An exposed β-strand flanked by helices poses a mixed chemical problem: backbone groups need hydrogen-bond partners, nonpolar side chains need cover, and nearby carboxylates need water or a countercharge. This was the site on our target, a response regulatory domain-containing protein from an Acidobacteriota bacterium.

The target sequence: MQWLGPDIVAKYESSRWPVLLSVCPNLDRMQSREHALLAAGYVVASASTLTAAKEMSQLCQFDIVLLDHECASDDGAKSIQQHHVSVLLESGTTERQLLSHLSQLLQVASASAAVH

The starting nanobody: QVQLVESGGGVVQTGDSLMLSCTVSGHTFSIHMTGWFRQTPRKQREFVAAIRSDGAVRIYGNSVKGRFTVSRDNAKNMVYLRMNSLKPEDTAVYFCAVTRNRNTLGLRESYYNYWGQGTQVTVSS

A model of the two together, with the target as the first chain:
């Protein structure tokens, strides 16, 4: 039996909007992404370390995990990529590019679910 | 046990910025999350933002569309809510609260055991 306590609560509170986890050790970049994602209508949780991101992932099934380029070489990032729908954000990714990627990824997921 | 005092509220104009502070005192070890909620007279308290005690986790509701930022100063046991681009619909009583429950993201008011008295923010057009 899978544990679904706080994870279910977070999911239901955002049931109309995707819940994103943004992992970024640079606080200014993290804040900029938070503002862009929230303005676009997402629910956003942010973690400044991969350790914090792992702990949050144990509490909530996020729809997409965004990994900053400074996290890419860590074994914790690879574990997250293996267990979650994730996007590695390369250096220089603009907010427009980020939002375009997310919209496309979520459209593909929605189209796949609709076939069922 | 734990005492929380909000400050920084007041009357401001549309487009202004304001920073709320939450001073946390008393038995503060093992606090896990500090959250900001807001309430108008006819609604339940609405989640605004939360921050983990180590500062490594921030969580935002989508009602304010990225205009607010939560932060903390661990040396002072203070948590802040920076509110930018204020609009009349942001008019509410703002509360800070804390939970020791490590099994929550802190989005629901029912997880919070200690609450401040609230501070009024009024945004005129």
């Amino acid at each position: 039996m899978q544990w679904l306590g706080p994870d279910i609560v977070a999911k239901y509170e955002s049931s109309r909007w995707p819940v994103l986890l943004s992992v970024c050790p640079n606080l200014d970049r993290m804040q900029s992404r938070e503002h862009a994602l929230l303005a676009a209508g997402y629910v956003v949780a942010s973690a400044s370390t991969l350790t914090a991101a792992k702990e949050m992932s144990q509490l909530c099934q996020f729809d997409i995990v965004l990994l900053d380029h400074e996290c890419a070489s860590d074994d914790g990032a690879k574990s997250i990529q293996q267990h979650h729908v994730s996007v590695l954000l390369e250096s220089g990714t603009t907010e427009r590019q980020l939002l375009s990627h997310l919209s496309q990824l979520l459209q593909v997921a929605s189209a796949s679910a609709a076939v069922h | 046990q734990v005492q929380l005092v909000e400050s920084g509220g007041g009357v401001v104009q549309t487009g202004d910025s304001l920073m709320l502070s939450c001073t946390v005192s008393g038995h503060t070890f093992s606090i896990h999350m500090t959250g900001w909620f807001r309430q108008t007279p006819r609604k339940q308290r609405e989640f605004v933002a939360a921050i983990r005690s180590d500062g490594a986790v921030r969580i935002y509701g989508n009602s304010v569309k990225g205009r607010f930022t939560v932060s903390r100063d661990n040396a002072k046991n203070m948590v802040y809510l920076r509110m930018n681009s204020l609009k009349p619909e942001d008019t509410a009583v703002y509360f800070c609260a804390v939970t020791r429950n490590r099994n929550t993201l802190g989005l629901r008011e029912s997880y919070y055991n200690y609450w401040g008295q609230g501070t009024q923010v009024t945004v005129s057009s």

Every structure and outcome here was computed, and none was checked by experiment. Numbering runs sequentially along each chain, without an antibody scheme, and residues belong to the nanobody unless assigned to the target.

At the start, A56, R58 and Y60, running from CDR2 into the framework, paired backbone to backbone with target S48, S46 and V44. R52 and R58 formed salt bridges with target E55 and E34, while V57, I59 and L105 met nonpolar surface.

## Round 1: positions 108 and 110

R108S/S110N, in CDR3, was predicted to boost binding. R108 had touched target V9 and formed a salt bridge with target E13, whereas serine made no steady contact, nor did either residue at 110. However, L105 gained target I8 and L107 gained target Y12, so perhaps the loop settled more comfortably. The pair became our baseline.

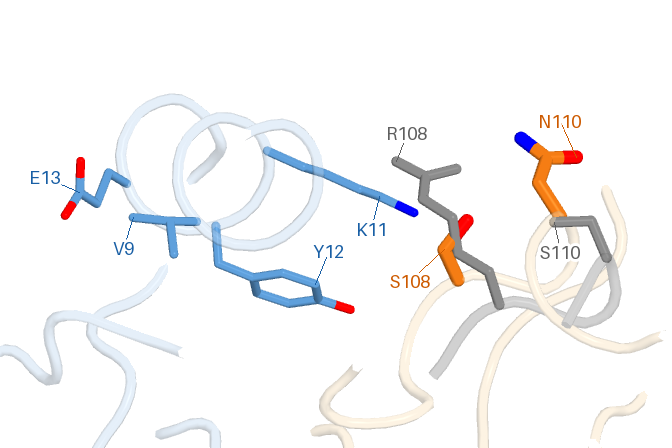
R108S/S110N, with old side chains gray, new ones orange, and target V9, K11, Y12 and E13 blue. Here and below, any dashes link polar atoms that lie close in one sampled model; the text follows the consensus of the predictions, so the two can differ.

## Round 2: positions 104 and 105

With T104P/L105E, predicted affinity decreased sharply, and the baseline stayed. Proline lost threonine's light touch on target L59, and glutamate took leucine's place against target M56, L59 and C60. The pose shifted, and contacts with target I8 and Y12 disappeared. Burying a charge or stiffening the loop could explain the loss.

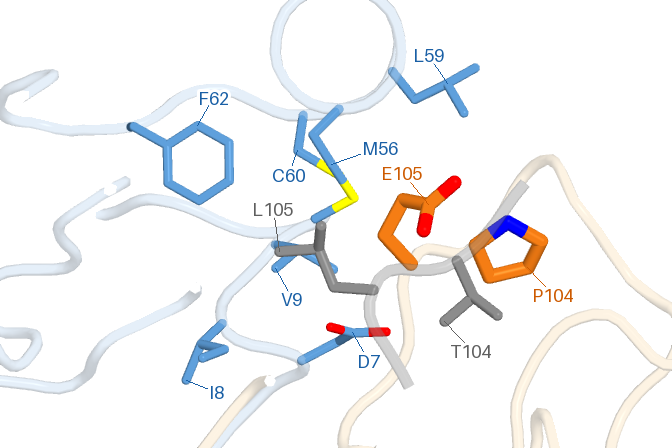
T104P/L105E beside target I8, M56, L59 and C60.

## Round 3: positions 52 and 107

R52G/L107I was predicted to be severely damaging and was dropped. No reliable binding pose emerged. Glycine removed the side chain that had paired with target E55, a plausible cause, although reshaping L107 against target Y12 may also have mattered.

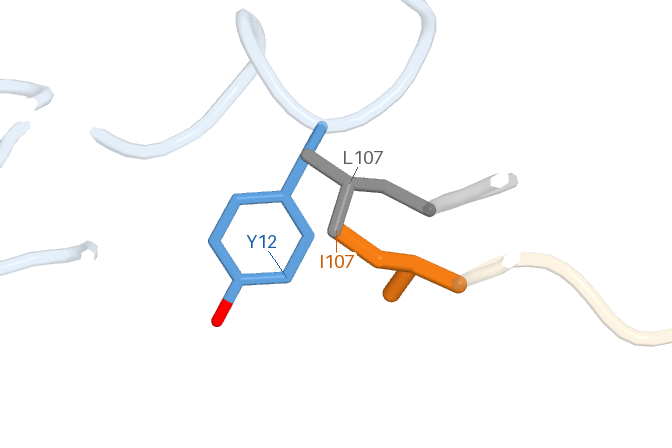
L107I beside target Y12.

## Round 4: positions 32 and 111

H32Y/Y111D was expected to enhance affinity, and both replacements were kept. In CDR1, tyrosine brushed target M56 and L59, where histidine had made no lasting contact. In CDR3, aspartate gave up tyrosine's faint contact with target D7. Such marginal changes did not clearly explain the gain.

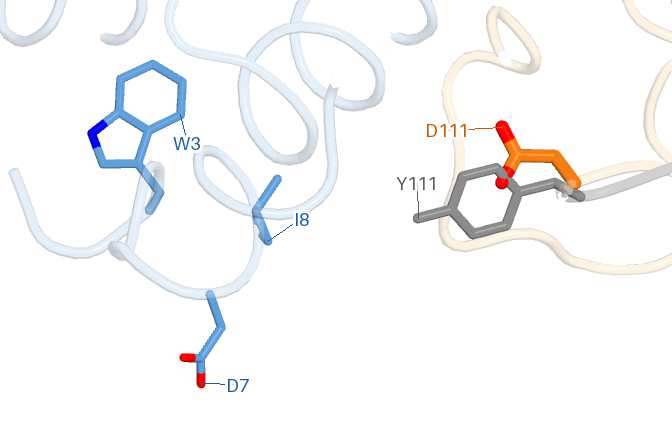
Y111D near target W3, D7 and I8.

## Round 5: positions 52 and 56

R52L/A56W was predicted to diminish binding greatly, leaving the baseline unchanged. The complex could not be modelled with confidence. Leucine could not reproduce the salt bridge to target E55, and tryptophan may have crowded the spot where alanine's backbone bonded to target S48.

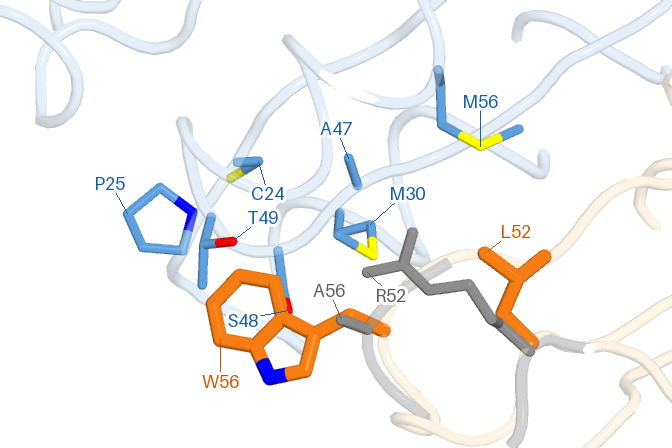
R52L/A56W laid onto the earlier pose, near target M30, S48, T49 and M56.

## Round 6: positions 101 and 108

N101S/S108G was predicted to be tolerated, with no clear gain, and was not carried forward. Position 101 made no stable contact before or after, and G108 only grazed target K11. These CDR3 side chains apparently contributed little.

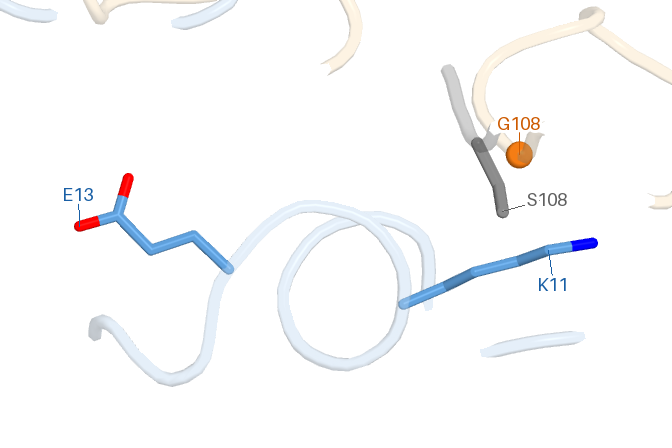
S108G near target K11 and E13.

## Round 7: positions 57 and 58

V57T/R58Q was expected to reduce affinity substantially and was set aside. Its placement on the target was uncertain. Threonine introduced a hydroxyl where valine had met target M56, and glutamine removed the charge facing target E34. Either mismatch could have unsettled the paired strand.

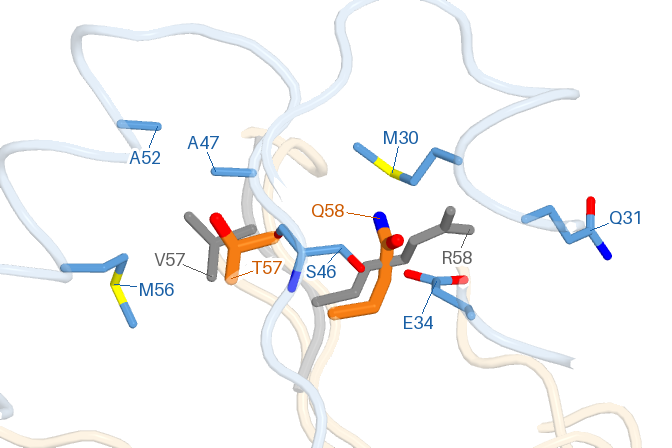
V57T/R58Q laid onto the earlier pose, with target E34, S46 and M56.

## Round 8: positions 104 and 105

Predicted affinity decreased with T104M/L105Y, so the baseline held. L105 had nestled among target Y12, M56, L59, C60 and F62. Tyrosine retained only target C60 and added a hydrogen bond to the backbone of target Q61, seemingly a poor exchange. Methionine merely traded a glancing contact with target L59 for one with target C60.

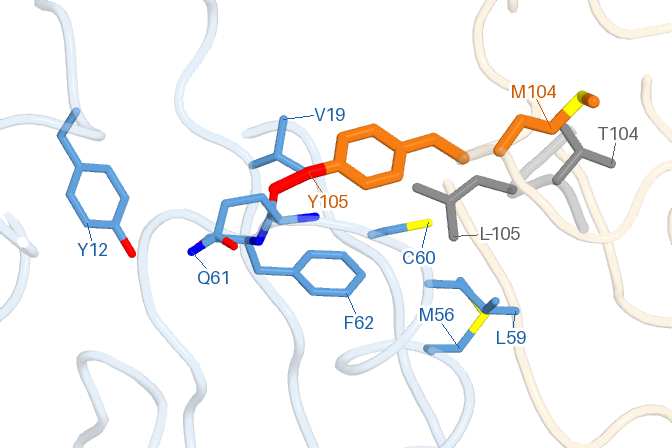
T104M/L105Y among target M56, L59, C60, Q61 and F62.

## Round 9: positions 57 and 104

V57F/T104V was predicted to be advantageous and became the new baseline. Phenylalanine kept the contact with target M56 and also reached target A45. V104 lightly touched target M56 as well as target L59, and R58 now rested against its salt-bridge partner, target E34. Better coverage of nonpolar surface probably helped, though neither replacement was tested alone.

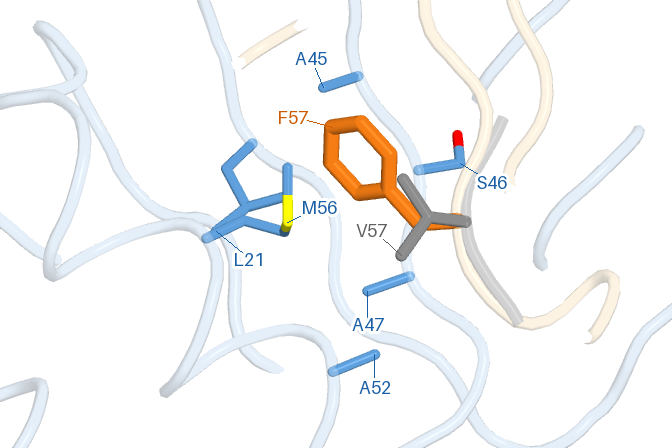
V57F beside target L21, A45, A47 and M56.

## Round 10: positions 57 and 105

For F57W/L105V, predicted affinity decreased steeply, and neither replacement was retained. Tryptophan added target L21, A47 and F62 to phenylalanine's partners, but valine met target I8 and L59 where leucine had covered target M56 and C60. A broader aromatic footprint was no guarantee of improvement: the ring may have been too large, or valine too short.

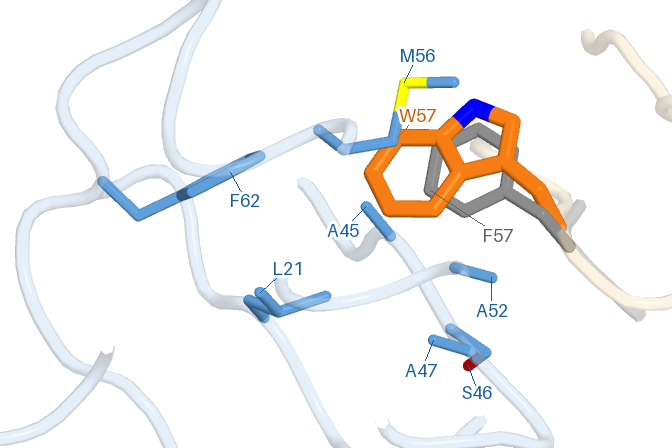
F57W among target L21, A45, A47, M56 and F62.

## Round 11: positions 57 and 59

F57W/I59D was predicted to be highly damaging and was discarded. No dependable pose remained. Because tryptophan had still allowed one in the previous round, suspicion fell on aspartate, which put a charge where isoleucine had covered target A45.

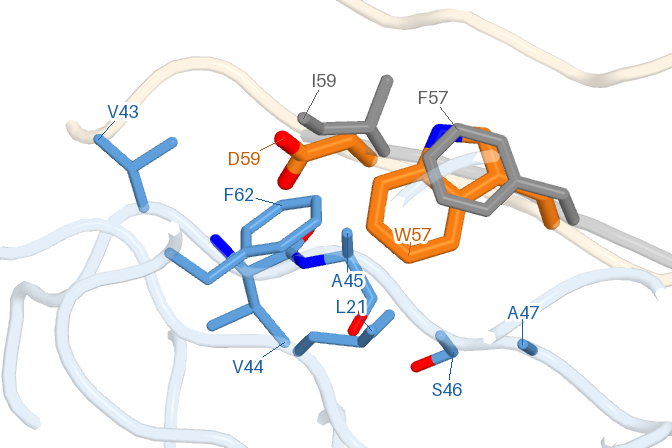
F57W/I59D laid onto the earlier pose, with target L21, V43, A45 and F62.

## Round 12: positions 55 and 103

G55Y/N103Q left predicted affinity essentially unchanged, and the baseline stood. Tyrosine, like glycine, only skimmed target S48. Glutamine leaned more fully on target L59 than asparagine had, without evident benefit. Both positions seemed peripheral enough to accept extra bulk.

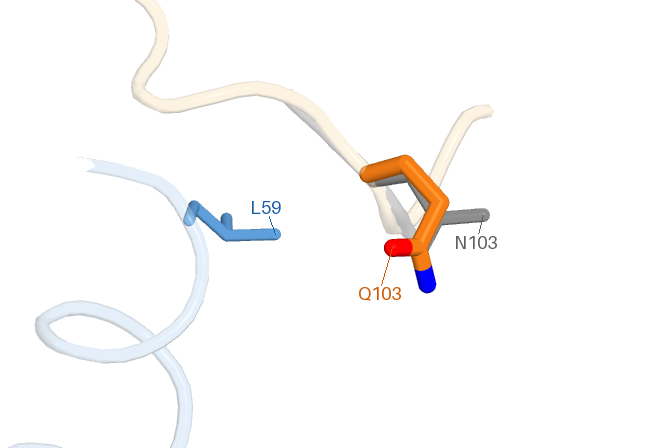
N103Q beside target L59.

## Round 13: positions 57 and 103

F57I/N103Y was expected to reduce affinity and was not adopted. Isoleucine kept target M56 but exchanged target A45 for target A47 and A52, while position 103 still only brushed target L59. Although N62 gained contact with target G41, R52 and R58 lost their close packing against target A52 and E34. The phenyl ring may have supported those arginines better.

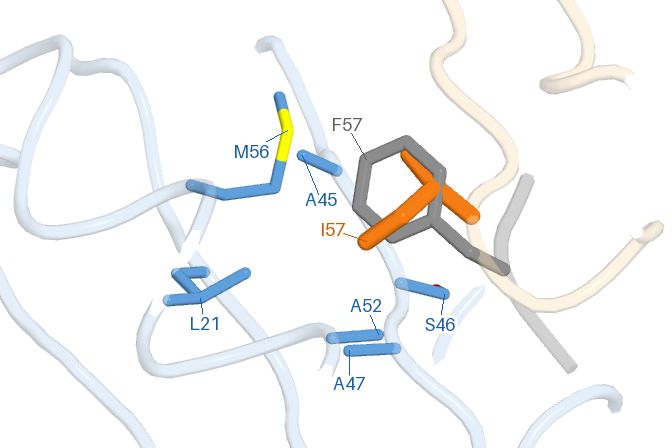
F57I near target A45, A47, A52 and M56.

## Round 14: positions 52 and 105

R52N/L105R was predicted to diminish binding markedly and went no further. Asparagine lost arginine's contacts with target A52 and E55. R105 kept target C60 but left target M56. Losing a salt bridge while bringing charge to a nonpolar patch offered a likely explanation.

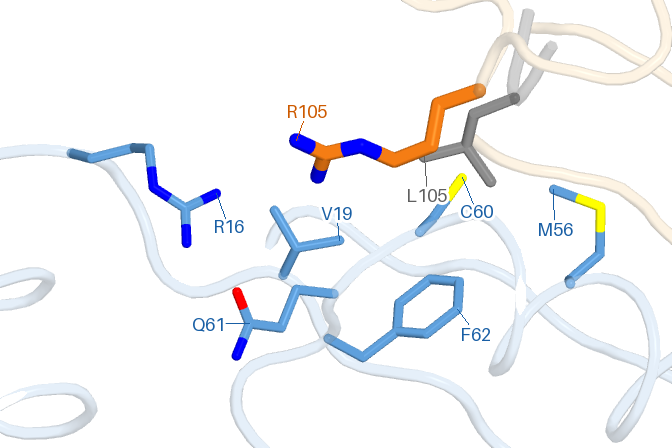
L105R near target R16, M56, C60 and F62.

## Round 15: positions 58 and 59

R58L/I59Q brought a large decrease in predicted affinity, so the baseline remained. No convincing complex formed in the model. Leucine could not complement the charge of target E34, and glutamine was presumably a poorer partner than isoleucine for the methyl group of target A45.

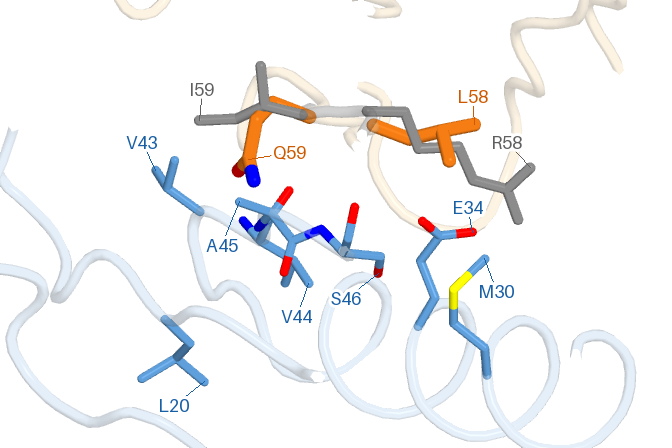
R58L/I59Q laid onto the earlier pose, with target E34, V43, A45 and S46.

## Round 16: positions 56 and 59

A56L/I59Y was expected to reduce affinity drastically and was rejected. The nanobody could not be placed reliably. Larger side chains opposite target S48 and A45 may have kept the two backbones from approaching closely enough to pair.

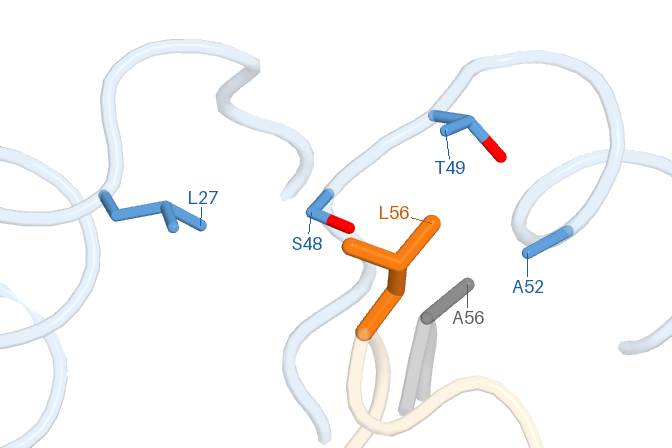
A56L laid onto the earlier pose, near target L27, S48, T49 and A52.

## Round 17: positions 57 and 103

F57P/N103R was predicted to be strongly damaging and was abandoned. It yielded no trustworthy pose. Proline removed the aromatic ring covering target A45 and M56 and probably distorted the strand. A contribution from arginine, near target L59, could not be excluded.

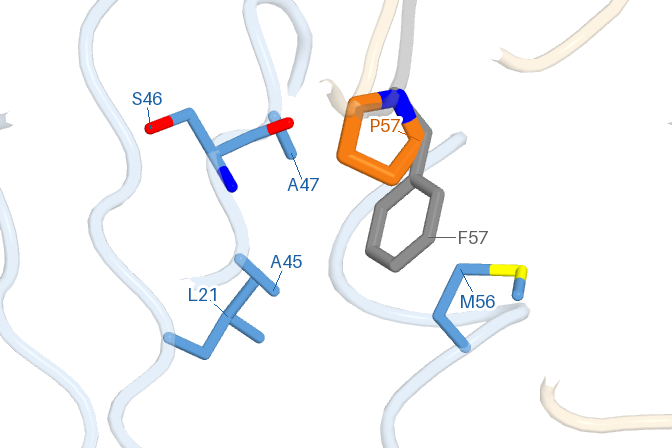
F57P laid onto the earlier pose, with target A45, S46 and M56.

## Round 18: positions 52 and 58

With R52Y/R58K, predicted affinity decreased greatly, and the baseline was kept. Lysine preserved the salt bridge to target E34 and the backbone bond to target S46, but tyrosine lost target A52 and E55, making position 52 the likelier cause. Elsewhere, Y60 lost contact with target E34, while I59 gained target V43.

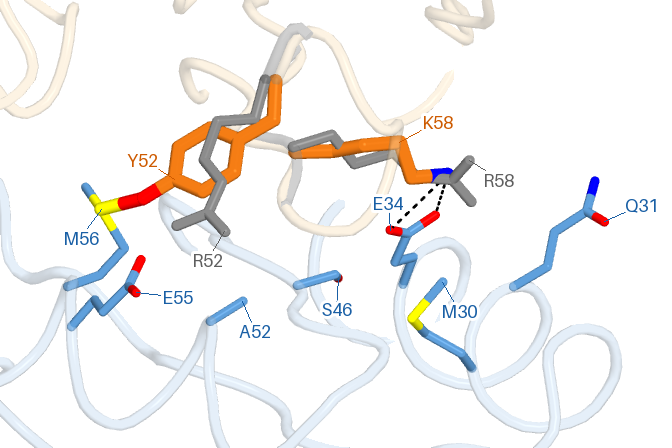
R52Y/R58K beside target E34, S46, A52 and E55.

## What the target asked of a binder

The best design came from round 9 and carried H32Y/V57F/T104V/R108S/S110N/Y111D. Its modelled interface was confident, and its predicted binding was far better than at the start.

Its sequence: QVQLVESGGGVVQTGDSLMLSCTVSGHTFSIYMTGWFRQTPRKQREFVAAIRSDGAFRIYGNSVKGRFTVSRDNAKNMVYLRMNSLKPEDTAVYFCAVTRNRNVLGLSENDYNYWGQGTQVTVSS

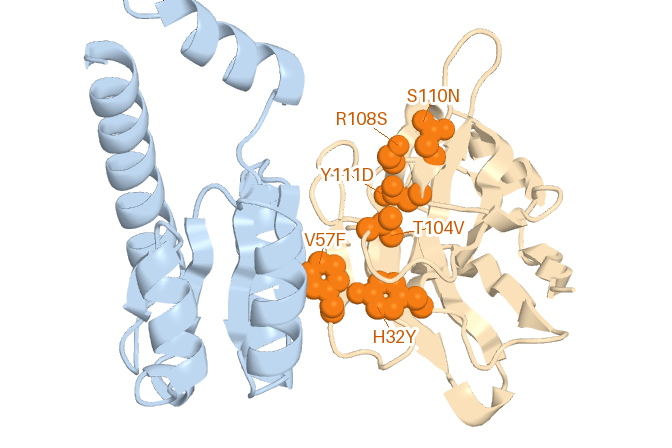
The final complex, with the target pale blue, the nanobody pale orange, and side chains that differ from the start as orange spheres.

The predictions favored an intact strand pairing through A56, R58 and Y60, with arginines at 52 and 58 facing target E55 and E34. They favored fitted nonpolar side chains nearby: phenylalanine at 57 over target A45 and M56, isoleucine at 59 on target A45, and leucine at 105 against target M56 and C60. The framework completed the interface, with Y60 against target E34 and L38, and N62 meeting target W17, V43 and the backbone of target G41, although neither position was varied.

Positions 55, 101, 103 and 108 offered some latitude, and the salt bridge to target E13 appeared dispensable. Since replacements always came in pairs, individual preferences remained inferences. With that caution, the predictions argued against removing either arginine, placing charge at 59 or 105, enlarging 56 and 59, or putting proline in the paired strand.